Substitutions in a helical minibinder against a GFA family protein

The target is a GFA family protein from Pseudomonadota, possibly a single domain of it, with the sequence: MRYEGGCLCRTVRYVSDAAPINERICHCRLCQRAIGASFNARLLFRIEDVSIEGPVRTYNSSQSLKRGFCPECGTTLFSMRESAGVMGITAGSLDDPGLFKPADHIWTSSRQPWLCLSDGLTEYPEAP

The site spans several strands and adjoining loops, mixing small nonpolar patches with charged side chains. Two helices of a 64-residue minibinder lie across it. The starting binder is: GKKLSKKERKKLKRKIRRKIIRAYFRLNWKVVKKMRKLGASLEEIQAVGKKIDAEWRKALELVK

Modelled complex:
């Protein structure tokens, strides 16, 4: 499976031919604030399996986690844990949204109160 | 010598494919930047970008 995507303005592009390590929807408050959305749906890859180019800028949202975004249009593209060698590509930045097959929801204890989860996926109140 | 194992050849092919992708994505960046400076719409930029995508996919098939 080939995963292609990028930011809204197309200045940043990425591709991976690898299977993601996991596919997950995170409802933690840090994710909600960081991307300005109700949750963070993302595909986790090894950093070495993703080819990405463009003027990505980063922000350290914690000591171990940096988030990459396009400075031209604001799209959040990834979250990265360099020490673990992994990066989570935002599912919303995929060219084909049908490629994202989430397995579960994490941190549902802080999910947006208006959001009803009825997709039948496993729910973890915190980490799995 | 210059003899490469099967594993070494696979690693080299992967490195070449990454270089091709990098070259095309840097081209994409330059083209998008120029088109925006000239006032192109997002739709026009995406259309040209899709043509660039078709080309790097073709190039990768040649290195399989």
């Amino acid at each position: 499976m080939r995963y292609e995507g990028g930011c809204l303005c197309r200045t940043v592009r990425y591709v991976s031919d690898a299977a993601p390590i996991n596919e997950r929807i995170c409802h933690c408050r840090l994710c909600q604030r960081a991307i300005g959305a109700s949750f963070n749906a993302r595909l986790l890859f090894r950093i070495e399996d993703v080819s990405i180019e463009g003027p990505v800028r980063t922000y350290n949202s914690s000591q171990s986690l940096k988030r990459g975004f396009c400075p031209e249009c604001g799209t959040t593209l990834f979250s990265m844990r360099e020490s673990a060698g992994v990066m989570g590509i935002t599912a919303g930045s995929l060219d084909d949204p049908g490629l994202f097959k989430p397995a579960d929801h994490i941190w549902t204890s802080s999910r947006q109160p208006w959001l009803c989860l009825s997709d039948g996926l496993t729910e973890y109140p915190e980490a799995p | 010598g210059k003899k490469l194992s099967k594993k070494e050849r696979k690693k080299l092919k992967r490195k070449i494919r990454r270089k091709i992708i990098r070259a095309y994505f840097r081209l994409n960046w330059k083209v998008v930047k120029k088109m925006r400076k000239l006032g192109a719409s997002l739709e026009e930029i995406q259309a040209v970008g899709k043509k660039i995508d078709a080309e790097w996919r073709k190039a990768l098939e040649l290195v399989k």

All structures and outcomes here are computed predictions, with no affinity measurements behind them. Each variant carries substitutions in the working design, meaning the best binder so far.

The binder is first altered by R26Q and N28D, and its predicted grip loosens greatly. In helix 1, Arg26 forms a salt bridge with target Glu53, while Asn28 hydrogen-bonds to target Arg10, including its backbone. The variant cannot be placed reliably on the target. Losing a positive charge and an amide donor could both matter, and neither substitution is kept.

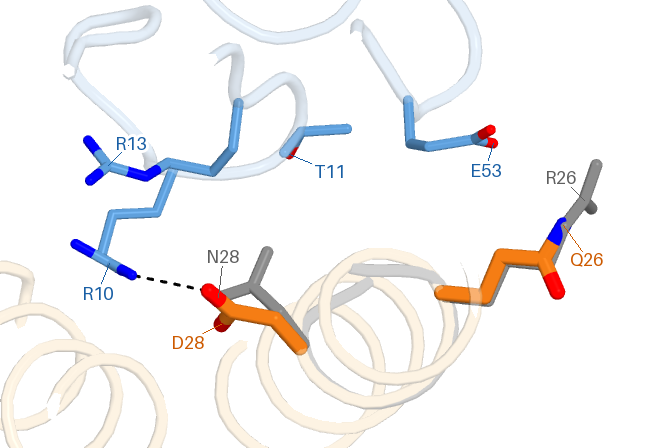
R26Q and N28D near target Arg10, Thr11, Arg13 and Glu53, with old side chains gray, new ones orange and target residues blue. In every panel, a dashed line is a polar contact in that particular model; the discussion ignores those that don't recur across predictions.

Applied together, R17N and Q46R are predicted to be strongly detrimental. Asn17 in helix 1 gives up a salt bridge to target Asp17, though it also removes a like charge near target Arg2. In helix 2, Gln46 only grazes the site, whereas Arg46 bonds to the target's Leu8 backbone and rests against its Arg10. Binder Trp56 loses contact with target Val15. The starting design is retained.

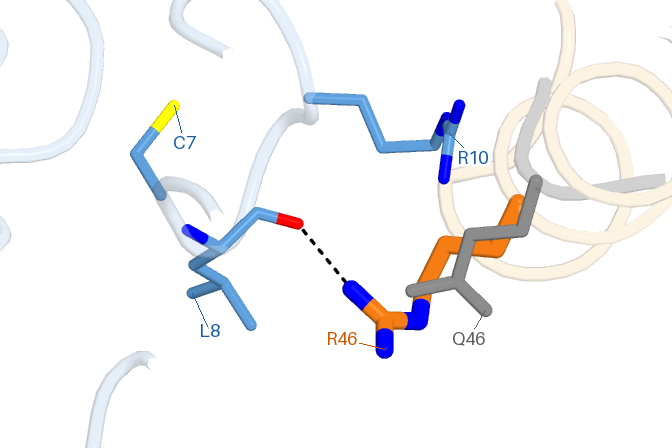
Q46R beside target Cys7, Leu8 and Arg10.

Relative to the working design, R17N with F25L is modelled to favor complex formation. Asn17 again has no lasting partner. Leu25 in helix 1 keeps the phenylalanine's contacts with target Arg13, Tyr14 and Glu53, exchanging Val15 for Ser51, and binder Arg18 gains salt bridges to target Asp17 and Asp49. Both substitutions are carried forward. Since R17N is shared, the previous loss may stem from Q46R.

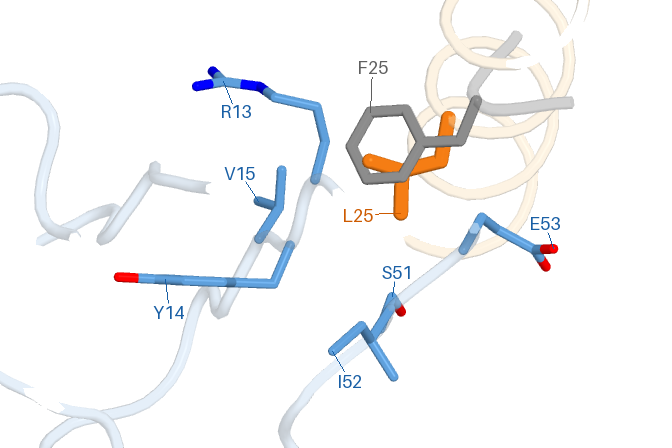
F25L among target Arg13, Tyr14, Val15, Ser51 and Glu53.

The R57E variant's predicted affinity sinks below that of the working design. Arg57 in helix 2 pairs with target Glu4 while lying near target Arg2, and glutamate swaps the attraction and repulsion. The trade appears unequal, perhaps because binder Asp53 and target Asp95 already make this area acidic.

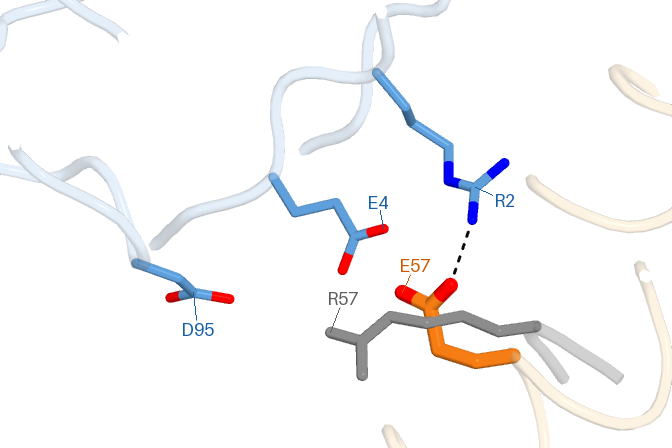
R57E near target Arg2, Glu4 and Asp95.

For R26N with G49K, the expected effect on affinity is severely detrimental, and no dependable bound arrangement emerges. Asn26 lacks the charge that pairs with target Glu53. Gly49 in helix 2 bonds to target Arg10 through its backbone, a close approach that lysine may obstruct. The two effects cannot be separated.

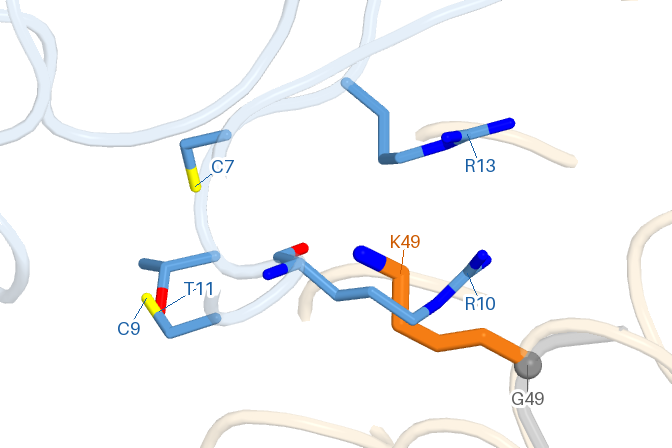
G49K laid onto the earlier design's pose, near target Cys9, Arg10 and Arg13.

The binder is next altered by R57Q, which loosens its predicted grip. Glutamine hydrogen-bonds to target Glu4 in place of the salt bridge, and binder Arg18 loses target Asp17. With both neutral and acidic replacements faring worse, positive charge seems useful here, and Arg57 stays.

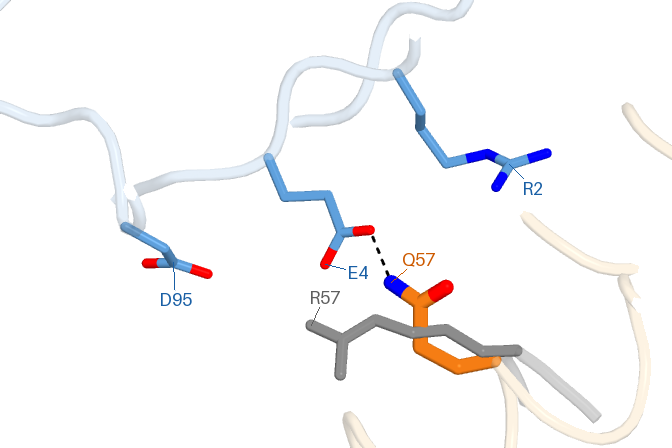
R57Q near target Arg2, Glu4 and Asp95.

Applied to this binder, L25T is predicted to be detrimental. Threonine adds a hydrogen bond to target Ser51 but no longer reaches target Arg13, and binder Leu42 and Ile45 lose their respective contacts with target Leu8 and Arg10. The polar bond apparently does not repay the lost nonpolar bulk.

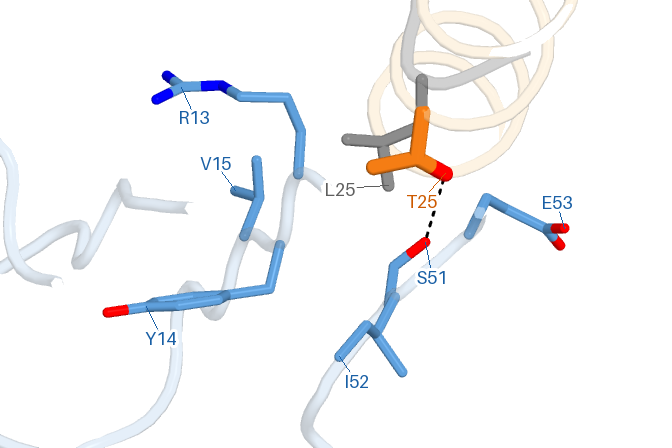
L25T among target Arg13, Tyr14, Ser51 and Glu53.

Relative to the working design, N28F with W56R is computed to disfavor complex formation strongly, leaving the binder's position uncertain. Phenylalanine cannot reproduce the side-chain hydrogen bonds to target Arg10. In helix 2, arginine replaces a ring lying against target Arg2, Glu4 and Val15, and might repel Arg2. Either substitution could be responsible.

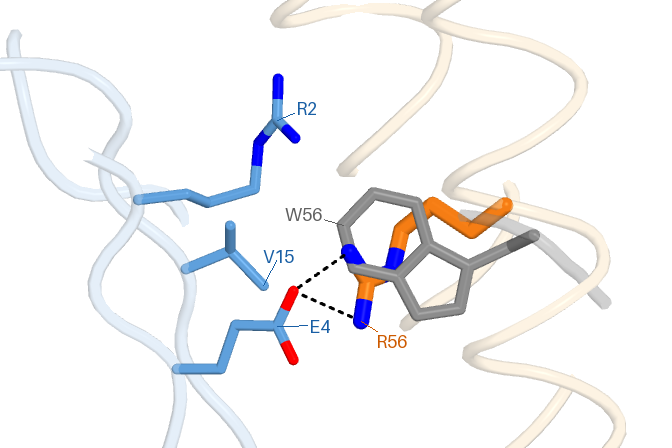
W56R beside target Arg2, Glu4 and Val15.

The N28I variant's predicted affinity falls far below that of the working design. Isoleucine only brushes target Arg10 and Arg13, and the hydrogen bonds to Arg10 disappear. Binder Ile45 also loses target Arg10, and binder Arg18 loses target Asp17. This single substitution suggests that the Asn28 amide is an anchor, consistent with both earlier variants that replace it.

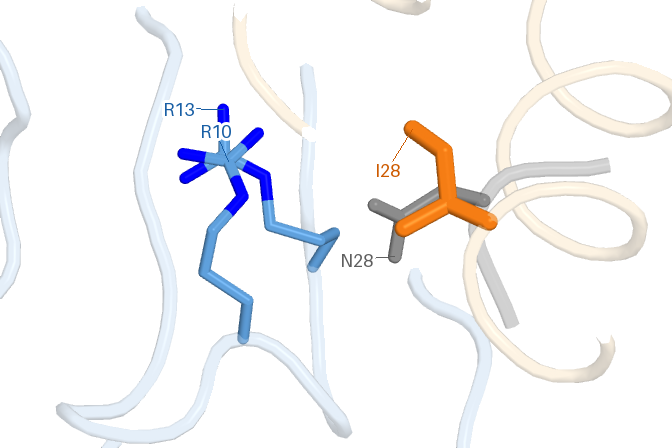
N28I beside target Arg10 and Arg13.

For R22N with V32L, both in helix 1, the expected effect on affinity is detrimental. Position 22 trades a salt bridge with target Glu53 for a hydrogen bond to target Ser51. Leu32 touches target Arg10 but loses valine's contact with target Thr11, and binder Arg18 loses its salt bridges. Weaker charge pairing may contribute, despite a new bridge from binder Arg14 to target Asp49.

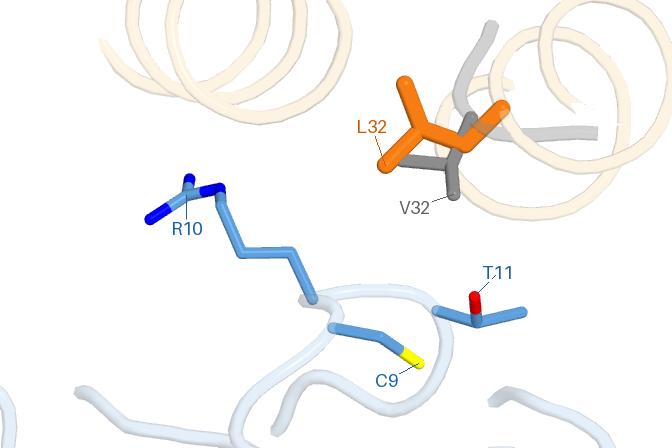
V32L near target Cys9, Arg10 and Thr11.

The binder is then altered by R36H, which tightens its predicted grip. Arg36 in helix 1 hydrogen-bonds to target Thr11 and pairs with target Glu72. Histidine instead settles against target Cys9 and bonds to its backbone. A compact ring may suit this loop better than a long, flexible side chain, even at the cost of a salt bridge. His36 joins the working design.

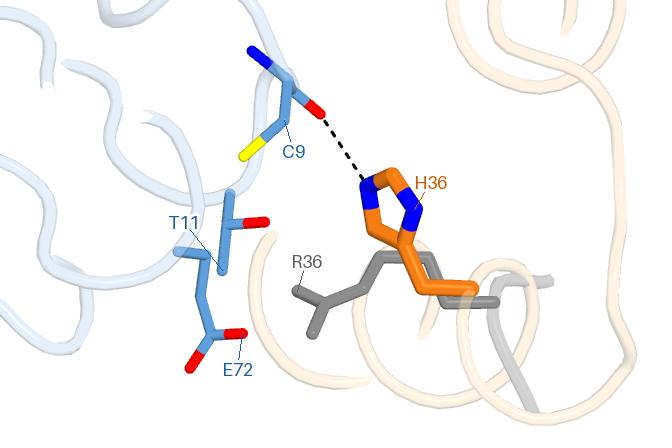
R36H near target Cys9, Thr11 and Glu72.

Applied together, L38A and W56M are predicted to be beneficial. Position 38 makes no persistent target contact in either form. Met56 keeps the tryptophan's contacts with target Glu4 and Val15, while binder Leu60 takes over against target Arg2. Flexible methionine may fit the strands better, although alanine could also help by favoring helix formation. Both are carried forward.

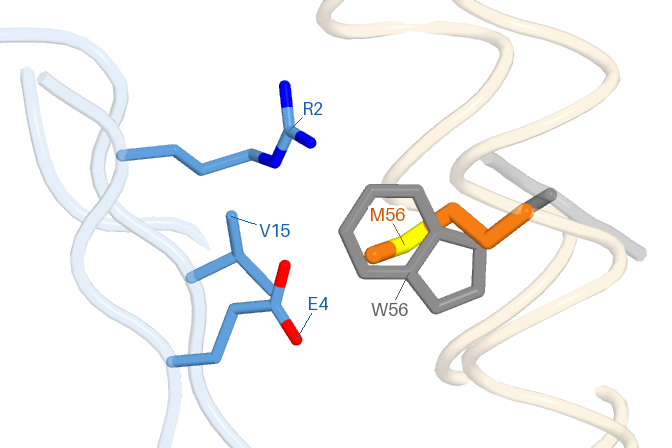
W56M beside target Arg2, Glu4 and Val15.

Relative to the working design, R26K is modelled to leave complex formation essentially unaffected. Lysine still lies against target Glu53 but forms no salt bridge, so that bond seems dispensable when a long, positive side chain remains. Arg26 is retained.

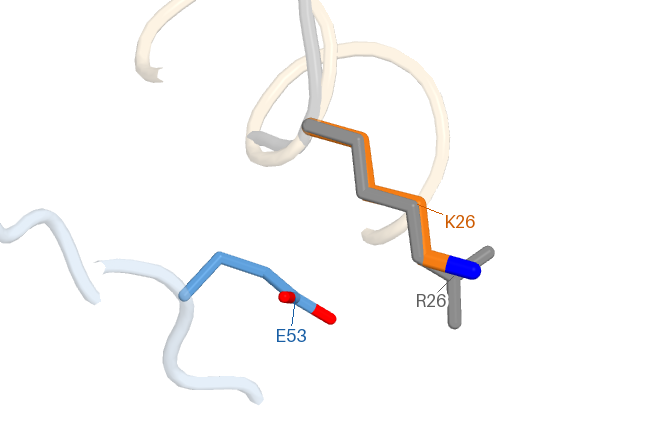
R26K beside target Glu53.

With W29E and V32W, predicted affinity drops far below that of the working design, and no credible complex is obtained. Trp29 in helix 1 covers target Glu53, Gly54 and Pro55, and Val32 fits against target Arg10 and Thr11. Glutamate may forfeit that cover and repel Glu53, while tryptophan at position 32 may crowd the loop.

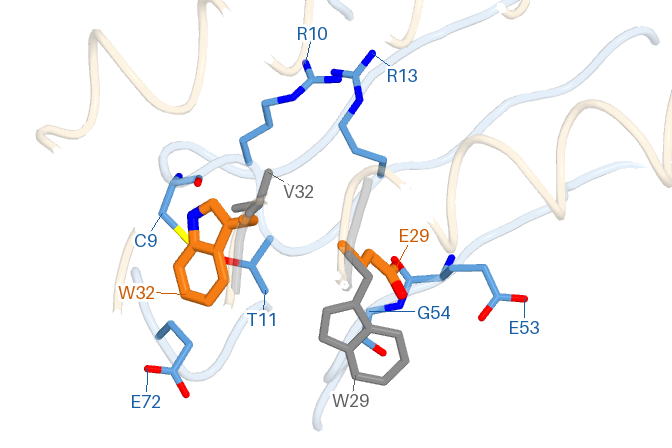
W29E and V32W laid onto the earlier design's pose, near target Arg10, Thr11, Glu53 and Gly54.

For L25F, the expected effect on affinity is detrimental. Leu25 by now contacts target Arg13, Tyr14, Val15, Ser51, Ile52 and Glu53. The restored phenylalanine misses Ser51 and Ile52, and binder Arg18 loses its bridges to target Asp17 and Asp49. This reversal isolates position 25 and suggests that leucine spans these strands better than a flat ring.

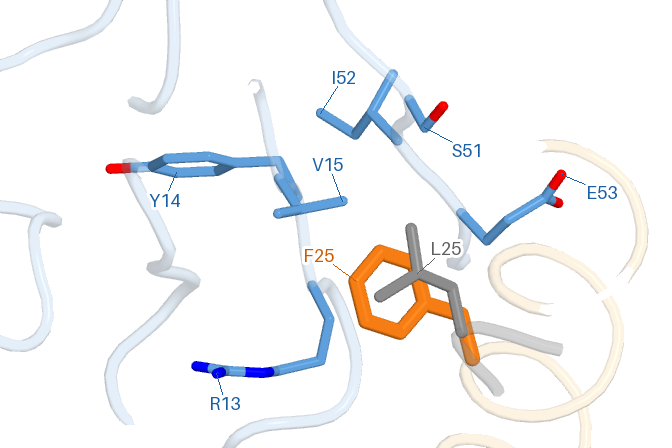
L25F among target Arg13, Tyr14, Val15, Ser51, Ile52 and Glu53.

The binder is altered by R14Q, and its predicted grip stays about as it was. Either side chain only skims target Asp17, which suggests that this helix 1 position is peripheral. Arg14 is retained.

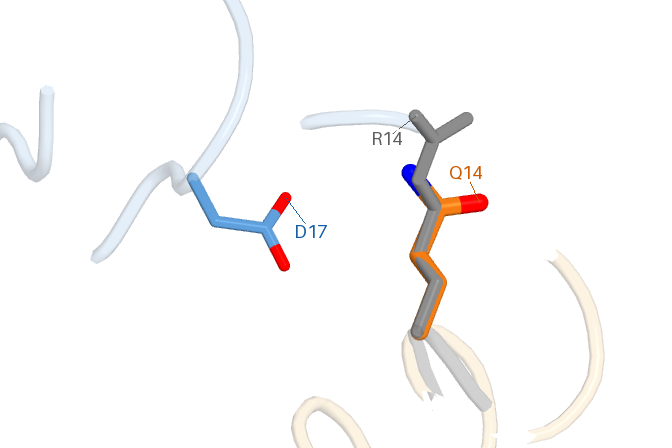
R14Q beside target Asp17.

The best design overall carries R17N, F25L, R36H, L38A and W56M. It has a confidently modelled interface and is predicted to bind far better than the starting binder. Its sequence is: GKKLSKKERKKLKRKINRKIIRAYLRLNWKVVKKMHKAGASLEEIQAVGKKIDAEMRKALELVK

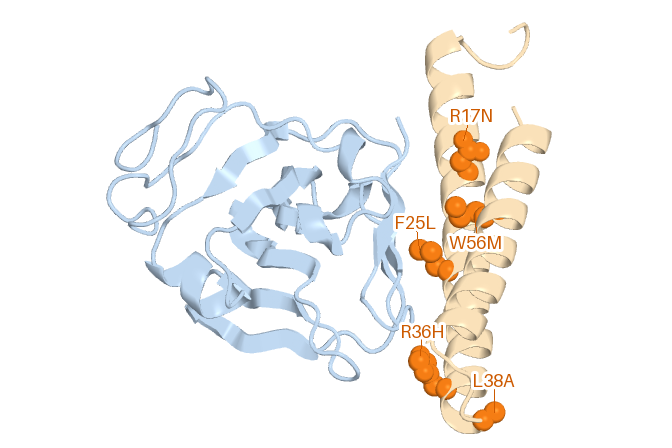
The final complex, with the target pale blue, the binder pale orange and side chains that differ from the start as orange spheres.

The predictions favor a binder that surrounds target Arg10, above all with the hydrogen-bonding amide of Asn28. Binder Val32, Ile45, Gly49 and Asp53 complete that enclosure, though none is varied alone. Along the same loop, histidine is preferred to arginine at binder position 36. Over the strands, the favored arrangement has a medium-sized aliphatic residue at position 25, accompanied by nonpolar Ile21, Trp29 and Met56. Positive side chains at binder positions 18, 26 and 57 meet the target's acidic residues, with lysine tolerated at 26.

The predictions disfavor replacing Asn28, placing threonine or phenylalanine at position 25, and removing the positive charge at 57. Bulk at 32 or 49, an acid at 29, neutral amides at 22 or 26 and arginine at 46 or 56 also appear best avoided, although that evidence comes only from paired substitutions.